# Design review: a helical minibinder for a Bacillariaceae globin

The target is a globin domain-containing protein from Bacillariaceae: MVANLSYDTVAKVVDSFEALRRIENYNEKAGVLIFKKFFSVEPRAIKVFSFGRSIDSYSEDLLRNRQVIEHGKHYVKMVDRAIDLLGPDIELLTEIFLELGKQHERFGVLPEFYPPMGQALLSALSELLGDKFTEPVRAAWVKCYQALADDMIRATQLKE

The starting binder has 65 residues: NKAEELRRRLRILKRALPKVYYFIMILDADDDDDDDEVKEKAWEIFEKLFDEIVEVAKEKKALLQ

Co-folded model of the target and the binder:
């Protein structure tokens, strides 16, 4: 659970994300990398999006699609807002993402999509941050992402 | 008082945010071309709501200092 993360883990995630924020156009750059990597590992996820339902297979031209670029920016903005809640109110972050997880299940986001999304996110951070993305920082991101993904998956399995 | 005001604002924001997200996901499930502009406006609203939630959380934390 995200609520069980140590201060040290949270600090590493927050500090490394701050370094990402200093990159020019970081939302677009990170978003494009994340979704390029995600669709490469999990092509079934392309059909979750309206822009992907007319497409039978993965294509590099899809990744230059304006809708893909804009969605990637929205994804990174959402990550950005989540990072800003880790410090002041982890419990609020958990509450919000449990509710978003329920929505994901309704619209075809399968539980098995969360691990490859995490892999894509970590890979994009590694590429953009370079030497700043040390092994301790990576381990912190793994813990944080896995805790959040587990909360969201658990939300899809609850009957309310 | 200030703390009660922040709790009330947060309650309203917490209810609104997932409803806007649900609306965005409905638009994404629909292949209508007009949905692109509406979907981007909905994302703008979502992100403003999330920004306000973050601001309330920071203000609430500051009151505990």
């Amino acid at each position: 659970m995200v609520a069980n993360l140590s201060y040290d883990t949270v600090a590493k995630v927050v500090d490394s994300f701050e370094a990402l924020r200093r990159i020019e156009n970081y939302n677009e750059k990170a978003g494009v990398l994340i979704f390029k990597k995600f669709f490469s590992v999990e092509p079934r996820a392309i059909k979750v999006f309206s822009f992907g339902r007319s497409i039978d297979s993965y294509s590099e031209d899809l990744l230059r699609n304006r809708q893909v670029i804009e969605h990637g920016k929205h994804y990174v903005k959402m990550v950005d807002r989540a990072i800003d809640l880790l410090g002041p109110d982890i419990e609020l972050l958990t509450e919000i993402f449990l509710e978003l997880g329920k929505q994901h299940e309704r619209f075809g986001v399968l539980p098995e999509f969360y691990p490859p999304m995490g892999q894509a996110l970590l890979s994009a951070l590694s590429e953009l941050l370079g030497d700043k993305f040390t092994e301790p920082v990576r381990a912190a991101w793994v813990k944080c992402y896995q805790a959040l993904a587990d909360d969201m998956i658990r939300a899809t399995q609850l009957k309310e | 008082n200030k703390a009660e005001e922040l709790r009330r604002r947060l309650r309203i924001l917490k209810r609104a945010l997932p409803k806007v997200y649900y609306f965005i996901m409905i638009l994404d499930a629909d292949d209508d071309d007009d949905d692109d502009e509406v979907k981007e406006k909905a994302w703008e609203i979502f992100e403003k709501l999330f920004d306000e939630i973050v601001e309330v959380a920071k203000e609430k934390k500051a009151l505990l200092q």

The site is mostly helical. The binder's first helix follows the target from Leu92 to Phe107 and ends near target Arg53. Its second crosses target His74, Met78, Arg81 and Leu85 to reach the loop at Pro88. All structures and binding effects here are computed estimates, with no experimental test behind them.

Each variant mutates the template, the best binder so far, beginning with the starting design.

## 1. Glu47Lys and Ala57Met

With Glu47Lys and Ala57Met, the variant is expected to be a much weaker binder. It has no reliably modeled pose. In the template, Glu47 hydrogen-bonds to target His74 and lies against Lys77, while Ala57 touches target Pro88. Charge repulsion from lysine and crowding from methionine are both plausible causes.

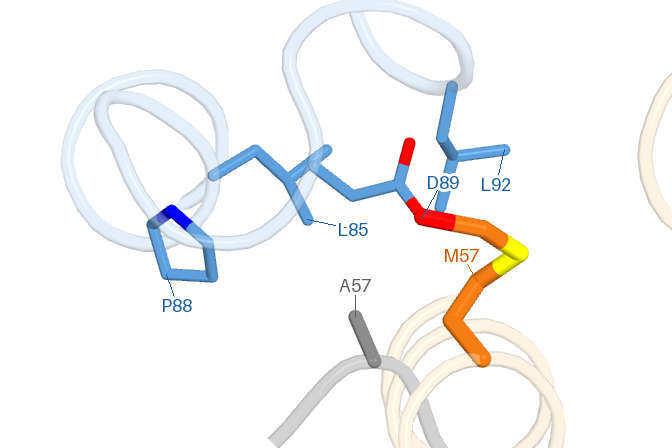
Ala57Met near target Leu85, Pro88, Asp89 and Leu92, with the old side chain gray, the new one orange and target residues blue. Only one of the repeated predictions is pictured each time, with dashes for its possible hydrogen bonds; the text counts only contacts that most of the models share.

## 2. Lys39Gln and Phe50Tyr

Lys39Gln with Phe50Tyr is expected to give a much weaker binder. Position 39 only grazes the target in either form. Phe50 rests against target Arg81, Leu85, Ile96 and Phe97, and tyrosine loses the last two, suggesting that its hydroxyl suits this largely hydrophobic pocket poorly.

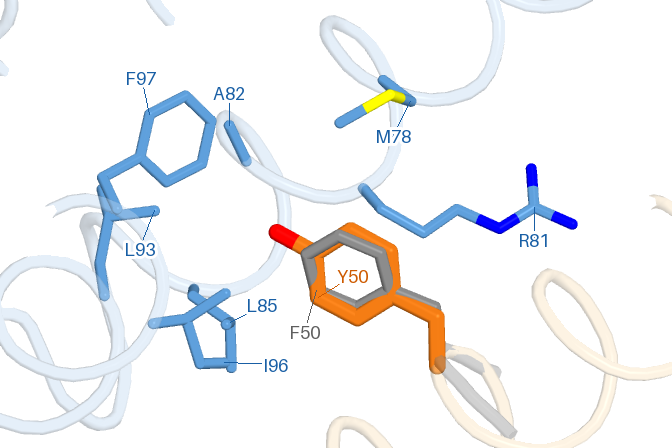
Phe50Tyr among target Arg81, Leu85, Ile96 and Phe97.

## 3. Leu10Tyr, Met25Leu, Trp43Leu and Lys58Asn

A much weaker binder is expected from Leu10Tyr, Met25Leu, Trp43Leu and Lys58Asn. The original side chains touch target Leu92, Phe107, Met78 and Asp84, respectively, so the changes span the site. The new binding mode is uncertain, and no single mutation can be blamed.

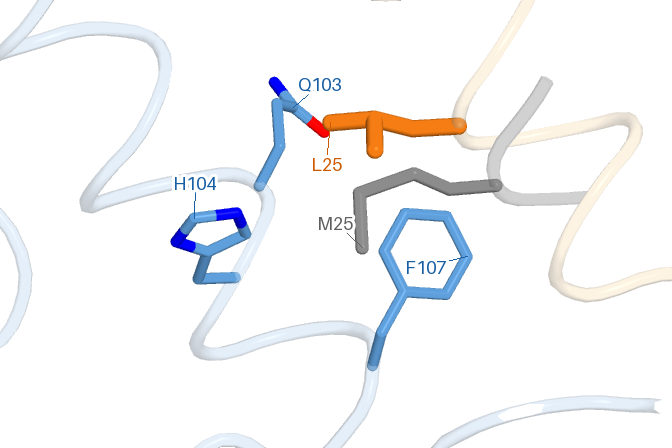
Met25Leu beside target Gln103, His104 and Phe107.

## 4. Glu40Ser and Lys60Arg

Glu40Ser and Lys60Arg leave predicted binding about the same. Serine gives up a hydrogen bond to target His74 but also removes a negative charge near target Glu70, effects that may cancel. Arg60 only brushes target Asp89, so the lysine's salt bridge there appears dispensable. The template stays.

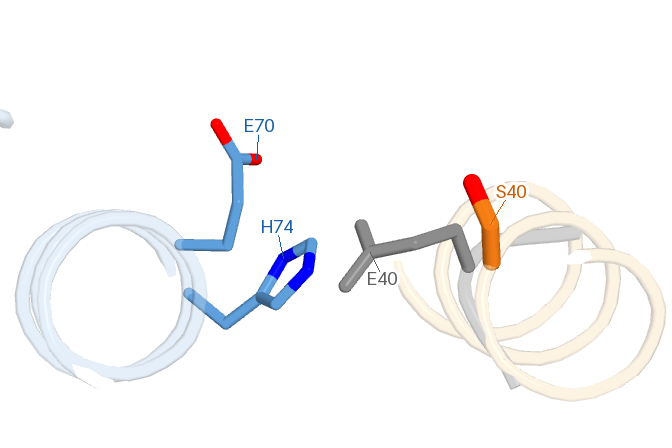
Glu40Ser beside target Glu70 and His74.

## 5. Tyr21Ser and Trp43Thr

The Tyr21Ser and Trp43Thr variant is expected to be a much weaker binder. No dependable pose emerges. In the template, Tyr21 contacts target Leu100 and Gln103 and hydrogen-bonds to His104, while Trp43 covers target His74 and Met78. Small polar side chains probably cannot replace that much aromatic surface.

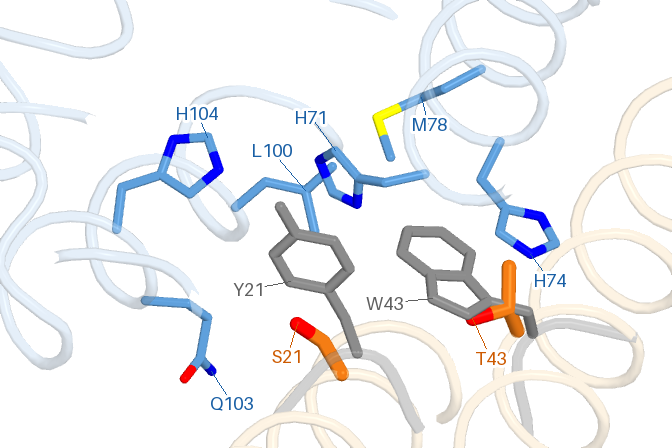
Tyr21Ser and Trp43Thr, overlaid on the template's pose, near target His74, Met78, Leu100 and His104.

## 6. Asp31Gly and Asp36Glu

Expected binding is essentially unchanged by Asp31Gly and Asp36Glu, and the template is retained. Position 31 loses its salt bridge to target Arg53, and position 36 its hydrogen bond to target Gln67. These peripheral polar contacts may add little because water competes for them.

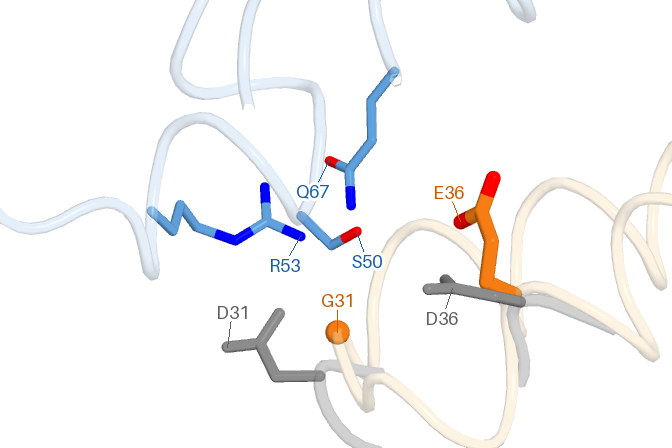
Asp31Gly and Asp36Glu near target Ser50, Arg53 and Gln67.

## 7. Pro18Asp and Asp36Glu

Pro18Asp with Asp36Glu is expected to make a stronger binder, and both enter the template. Glu36 lies against target Gln67. Asp18 keeps proline's contact with target Glu99 but brings like charges together, while binder Lys14 loses its salt bridge to target Glu95 and gains contact with Ile96. These contacts do not readily explain the gain. Removing a proline may regularize the first helix, although that mutation is not tested alone.

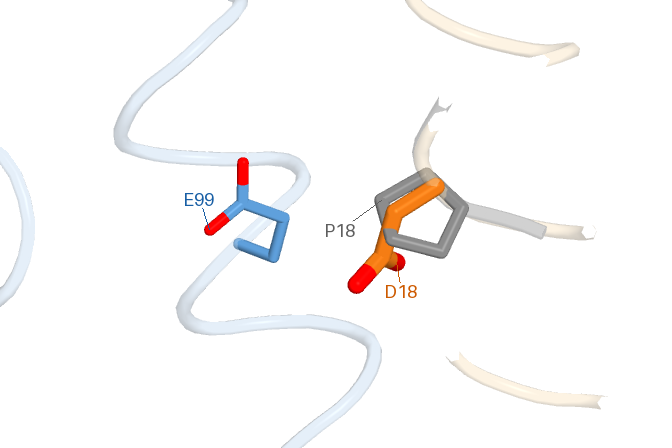
Pro18Asp beside target Glu99.

## 8. Leu17Lys, Asp31Glu, Asp51Glu and Lys61Gln

Together, Leu17Lys, Asp31Glu, Asp51Glu and Lys61Gln are expected to yield a weaker binder. Asp51 forms salt bridges with target Lys77 and Arg81, whereas glutamate keeps only the latter. Lys17 puts a charge beside hydrophobic target Ile96. The other two mutations lose a salt bridge to target Arg53 and a hydrogen bond to Gly87, so the cost may be shared.

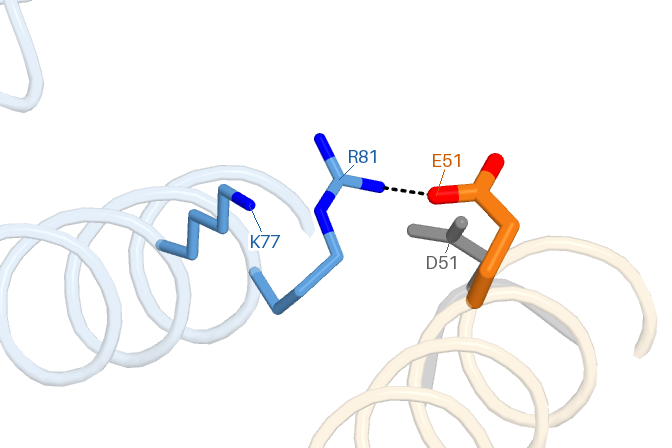
Asp51Glu beside target Lys77 and Arg81.

## 9. Tyr21Phe, Glu36Val, Glu40Asp and Phe50Tyr

This variant, carrying Tyr21Phe, Glu36Val, Glu40Asp and Phe50Tyr, is expected to be a much weaker binder. Phe21 cannot hydrogen-bond to target His104, and positions 36 and 40 largely disengage. Tyr50 hydrogen-bonds to the backbone of target Arg81 but leaves Ile96, again suggesting a poor fit for the hydroxyl.

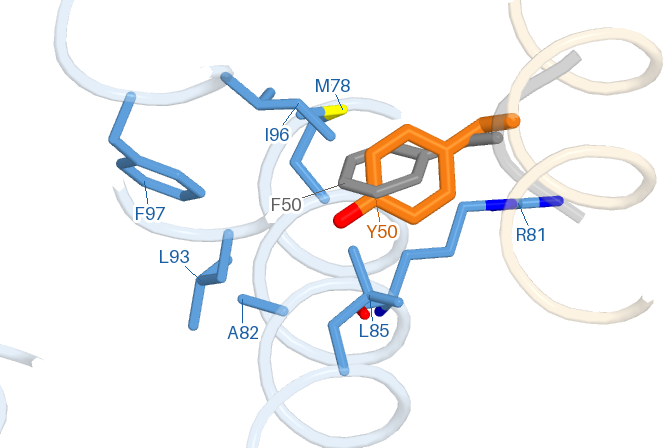
Phe50Tyr surrounded by target Met78, Arg81, Leu85 and Ile96.

## 10. Tyr21Phe, Glu36Asn, Lys39Glu and Lys61Leu

Tyr21Phe, Glu36Asn, Lys39Glu and Lys61Leu are expected to produce a weaker binder. Phe21 and Leu61 preserve their packing but lose hydrogen bonds to target His104 and Gly87, respectively, while Asn36 gains one to target Gln67. Both Tyr21Phe variants fare worse, which hints that this hydroxyl matters, though neither isolates it.

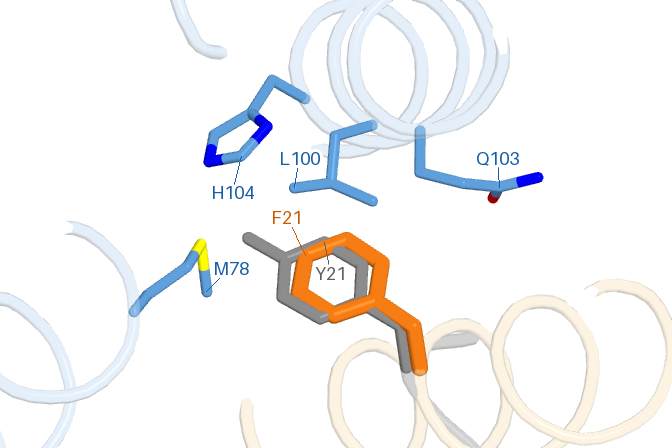
Tyr21Phe near target Met78, Leu100, Gln103 and His104.

## 11. Asp30Glu and Glu40Arg

With Asp30Glu and Glu40Arg, predicted binding holds level, and neither is adopted. Position 30 remains marginal, while Arg40 abandons the glutamate's contacts with target Glu70 and His74. As with serine, the interface seems to manage without them.

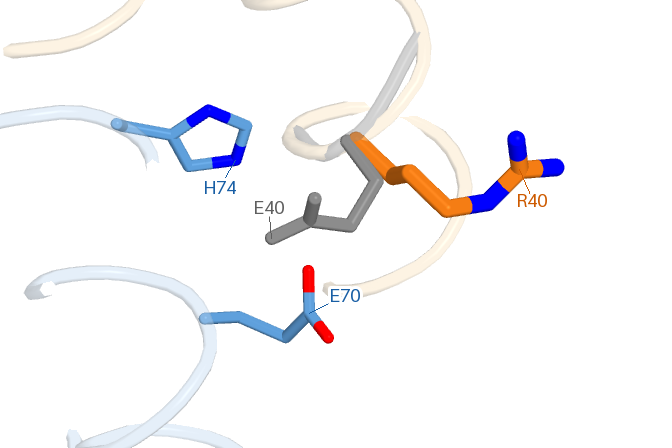
Glu40Arg beside target Glu70 and His74.

## 12. Asp18Tyr, Ile26Ala, Asp31Leu and Ala57Glu

A weaker binder is expected when Asp18Tyr, Ile26Ala, Asp31Leu and Ala57Glu are combined. Tyr18 adds contact with target Ile96, and Ala26 still touches target Phe107. However, Leu31 loses the salt bridge to target Arg53, and Glu57 meets target Leu92 as binder Leu10 leaves it. Giving that hydrophobic residue a charged neighbor may be costly.

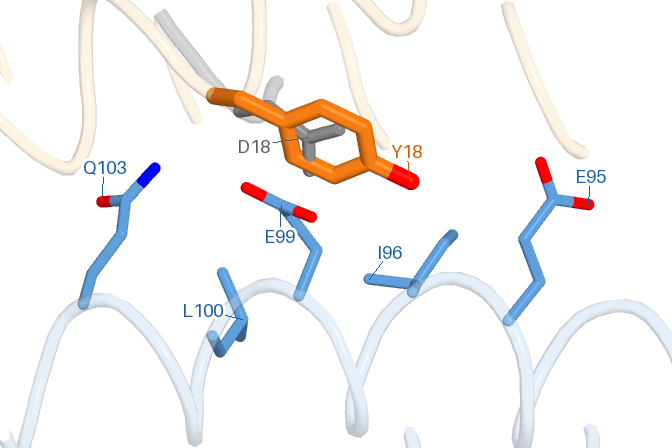
Asp18Tyr near target Ile96, Glu99 and Gln103.

## 13. Leu17Ala, Met25Tyr, Ile26Phe and Glu47Asp

Leu17Ala, Met25Tyr, Ile26Phe and Glu47Asp are expected to make a much weaker binder. Ala17 no longer reaches target Ile96, and binder Ile53 loses target Leu85 and Ile96. Tyr25 retains methionine's partners, but Phe26 only skims target Phe107. Lost hydrophobic packing may outweigh the salt bridges Asp47 gains with target Lys77 and Arg81.

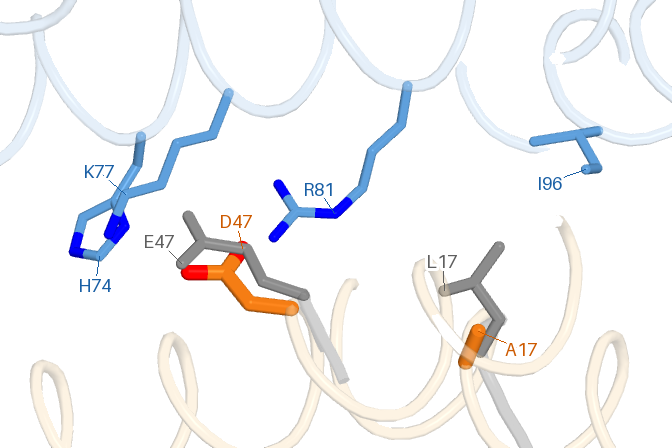
Glu47Asp and Leu17Ala with target His74, Lys77, Arg81 and Ile96.

## 14. Lys14Phe and Ile53Ser

After Lys14Phe and Ile53Ser, the design is expected to be a much weaker binder. It cannot be placed reliably on the target. In the template, Lys14 touches target Glu95 and Ile96, and Ile53 touches target Leu85 and Ile96. Serine may leave that patch poorly covered, or phenylalanine may crowd it.

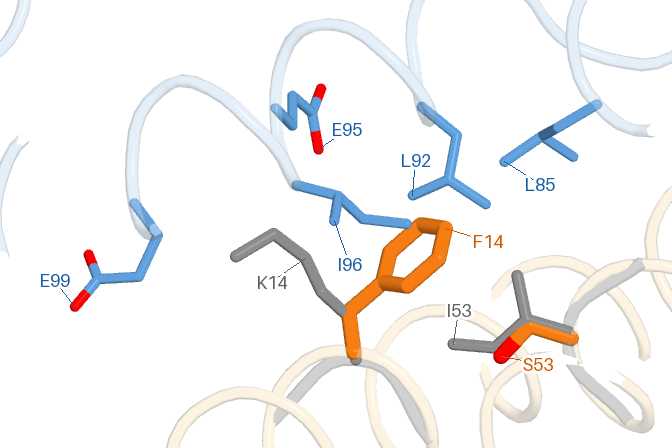
Lys14Phe and Ile53Ser, overlaid on the template's pose, near target Leu85, Glu95 and Ile96.

## 15. Ile26Leu, Asp30Met, Lys41Ile and Lys61Glu

No clear change in binding is expected from Ile26Leu, Asp30Met, Lys41Ile and Lys61Glu, so the template stands. Leu26 keeps contact with target Phe107, while Met30 and Ile41 have no consistent partner. Glu61 stays against target Pro88 without the hydrogen bond to Gly87, suggesting that bond is optional.

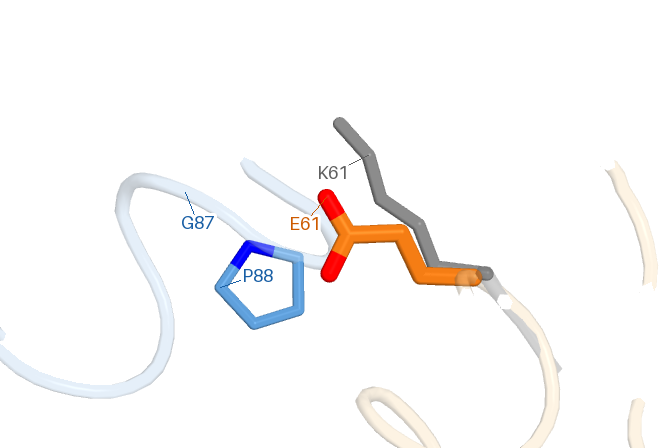
Lys61Glu beside target Gly87 and Pro88.

## 16. Met25Tyr, Phe46Ile, Glu47Ser and Lys60Leu

Combining Met25Tyr, Phe46Ile, Glu47Ser and Lys60Leu is expected to give a much weaker binder. The replaced residues contact target Phe107, Met78, His74 and Asp89, respectively. The new pose is too uncertain to reveal a cause, though both variants with Tyr25 now fare badly.

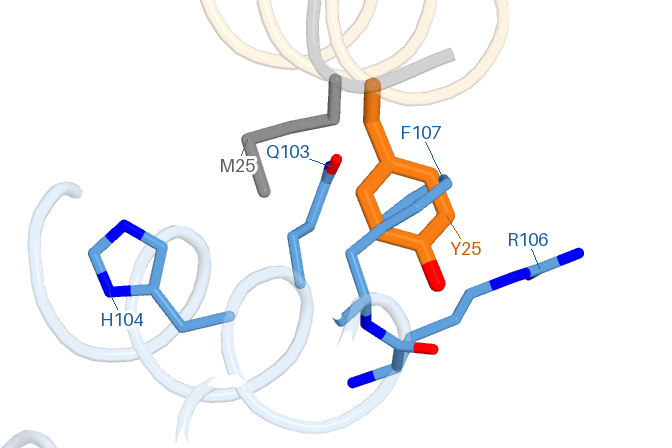
Met25Tyr, overlaid on the template's pose, near target Gln103, His104, Arg106 and Phe107.

## 17. Asn1Ser, Ile26Ala, Asp30Lys and Lys61Tyr

With Asn1Ser, Ile26Ala, Asp30Lys and Lys61Tyr, the variant is expected to be a stronger binder and becomes the template. Ser1 and Lys30 make little or no contact, and Ala26 still reaches target Phe107. Tyr61 drops the hydrogen bond to target Gly87 but stays on Pro88, and aromatic rings often pair well with proline.

Elsewhere, binder Tyr21, Phe50 and Val54 gain contact with target Met78, Leu85 and Arg81, respectively, while binder Ile53 loses target Ile96. Better overall seating may explain the gain, which cannot be assigned to one mutation.

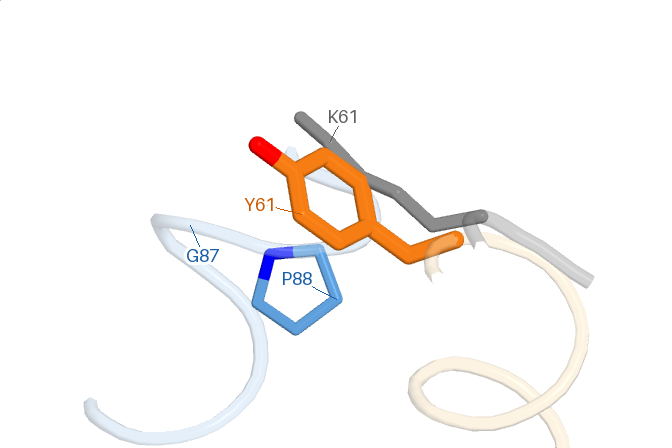
Lys61Tyr beside target Gly87 and Pro88.

## 18. Phe46Leu and Phe50Arg

Phe46Leu and Phe50Arg are expected to yield a much weaker binder. Leu46 loses target Met78, and Arg50 shifts from target Leu85 and Ile96 toward Lys77 and Met78, remaining against Arg81. Binder Tyr21 also loses packing with target Gln103 and His104. Reduced hydrophobic contact and clustered positive charges probably both contribute.

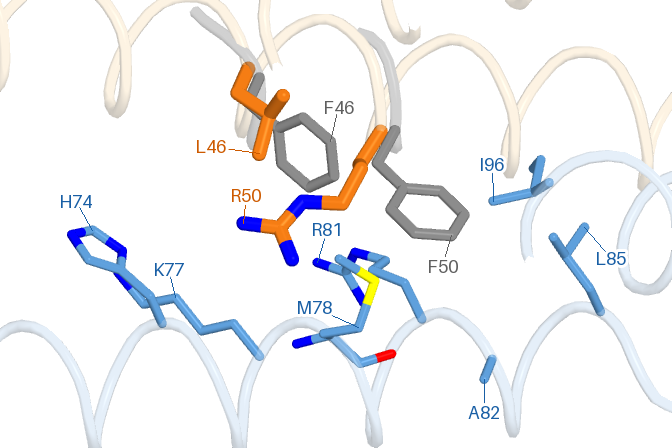
Phe46Leu and Phe50Arg near target Lys77, Met78, Arg81, Leu85 and Ile96.

## The resulting design and what the target favors

Variant 17 is the best design and is expected to be a much stronger binder than the start. It carries Asn1Ser, Pro18Asp, Ile26Ala, Asp30Lys, Asp36Glu and Lys61Tyr.

Its sequence is: SKAEELRRRLRILKRALDKVYYFIMALDAKDDDDDEEVKEKAWEIFEKLFDEIVEVAKEKYALLQ

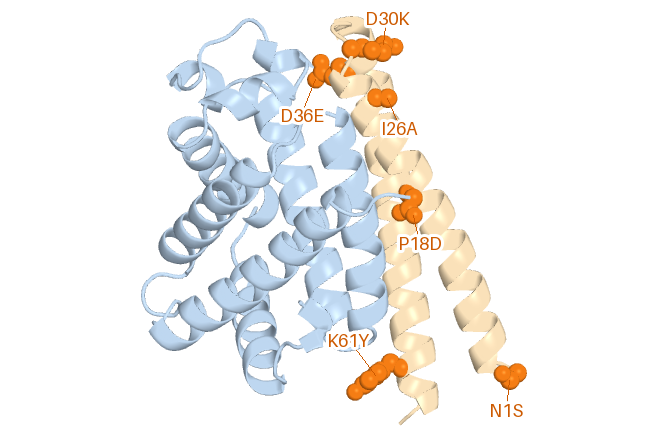
The final complex, with the target pale blue, the binder pale orange and side chains that differ from the start as orange spheres.

The predictions favor an aromatic core on the binder: Tyr21 at target Leu100 and His104, Trp43 and Phe46 over target Met78, and Phe50 between target Arg81, Leu85 and Ile96. Around it they favor hydrophobic Leu17, Met25 and Ile53, with acidic Glu47 and Asp51 facing the target's Lys77 and Arg81 patch. The gains accompany aspartate in place of proline at binder position 18 and tyrosine at 61, while positions 30, 31, 36, 40 and 60 appear more forgiving.

Because mutations always come in groups, these preferences are inferences. The predictions argue against shrinking the core side chains, adding a hydroxyl or charge at binder position 50, placing positive charge opposite target Lys77, and trading hydrophobic packing for extra salt bridges.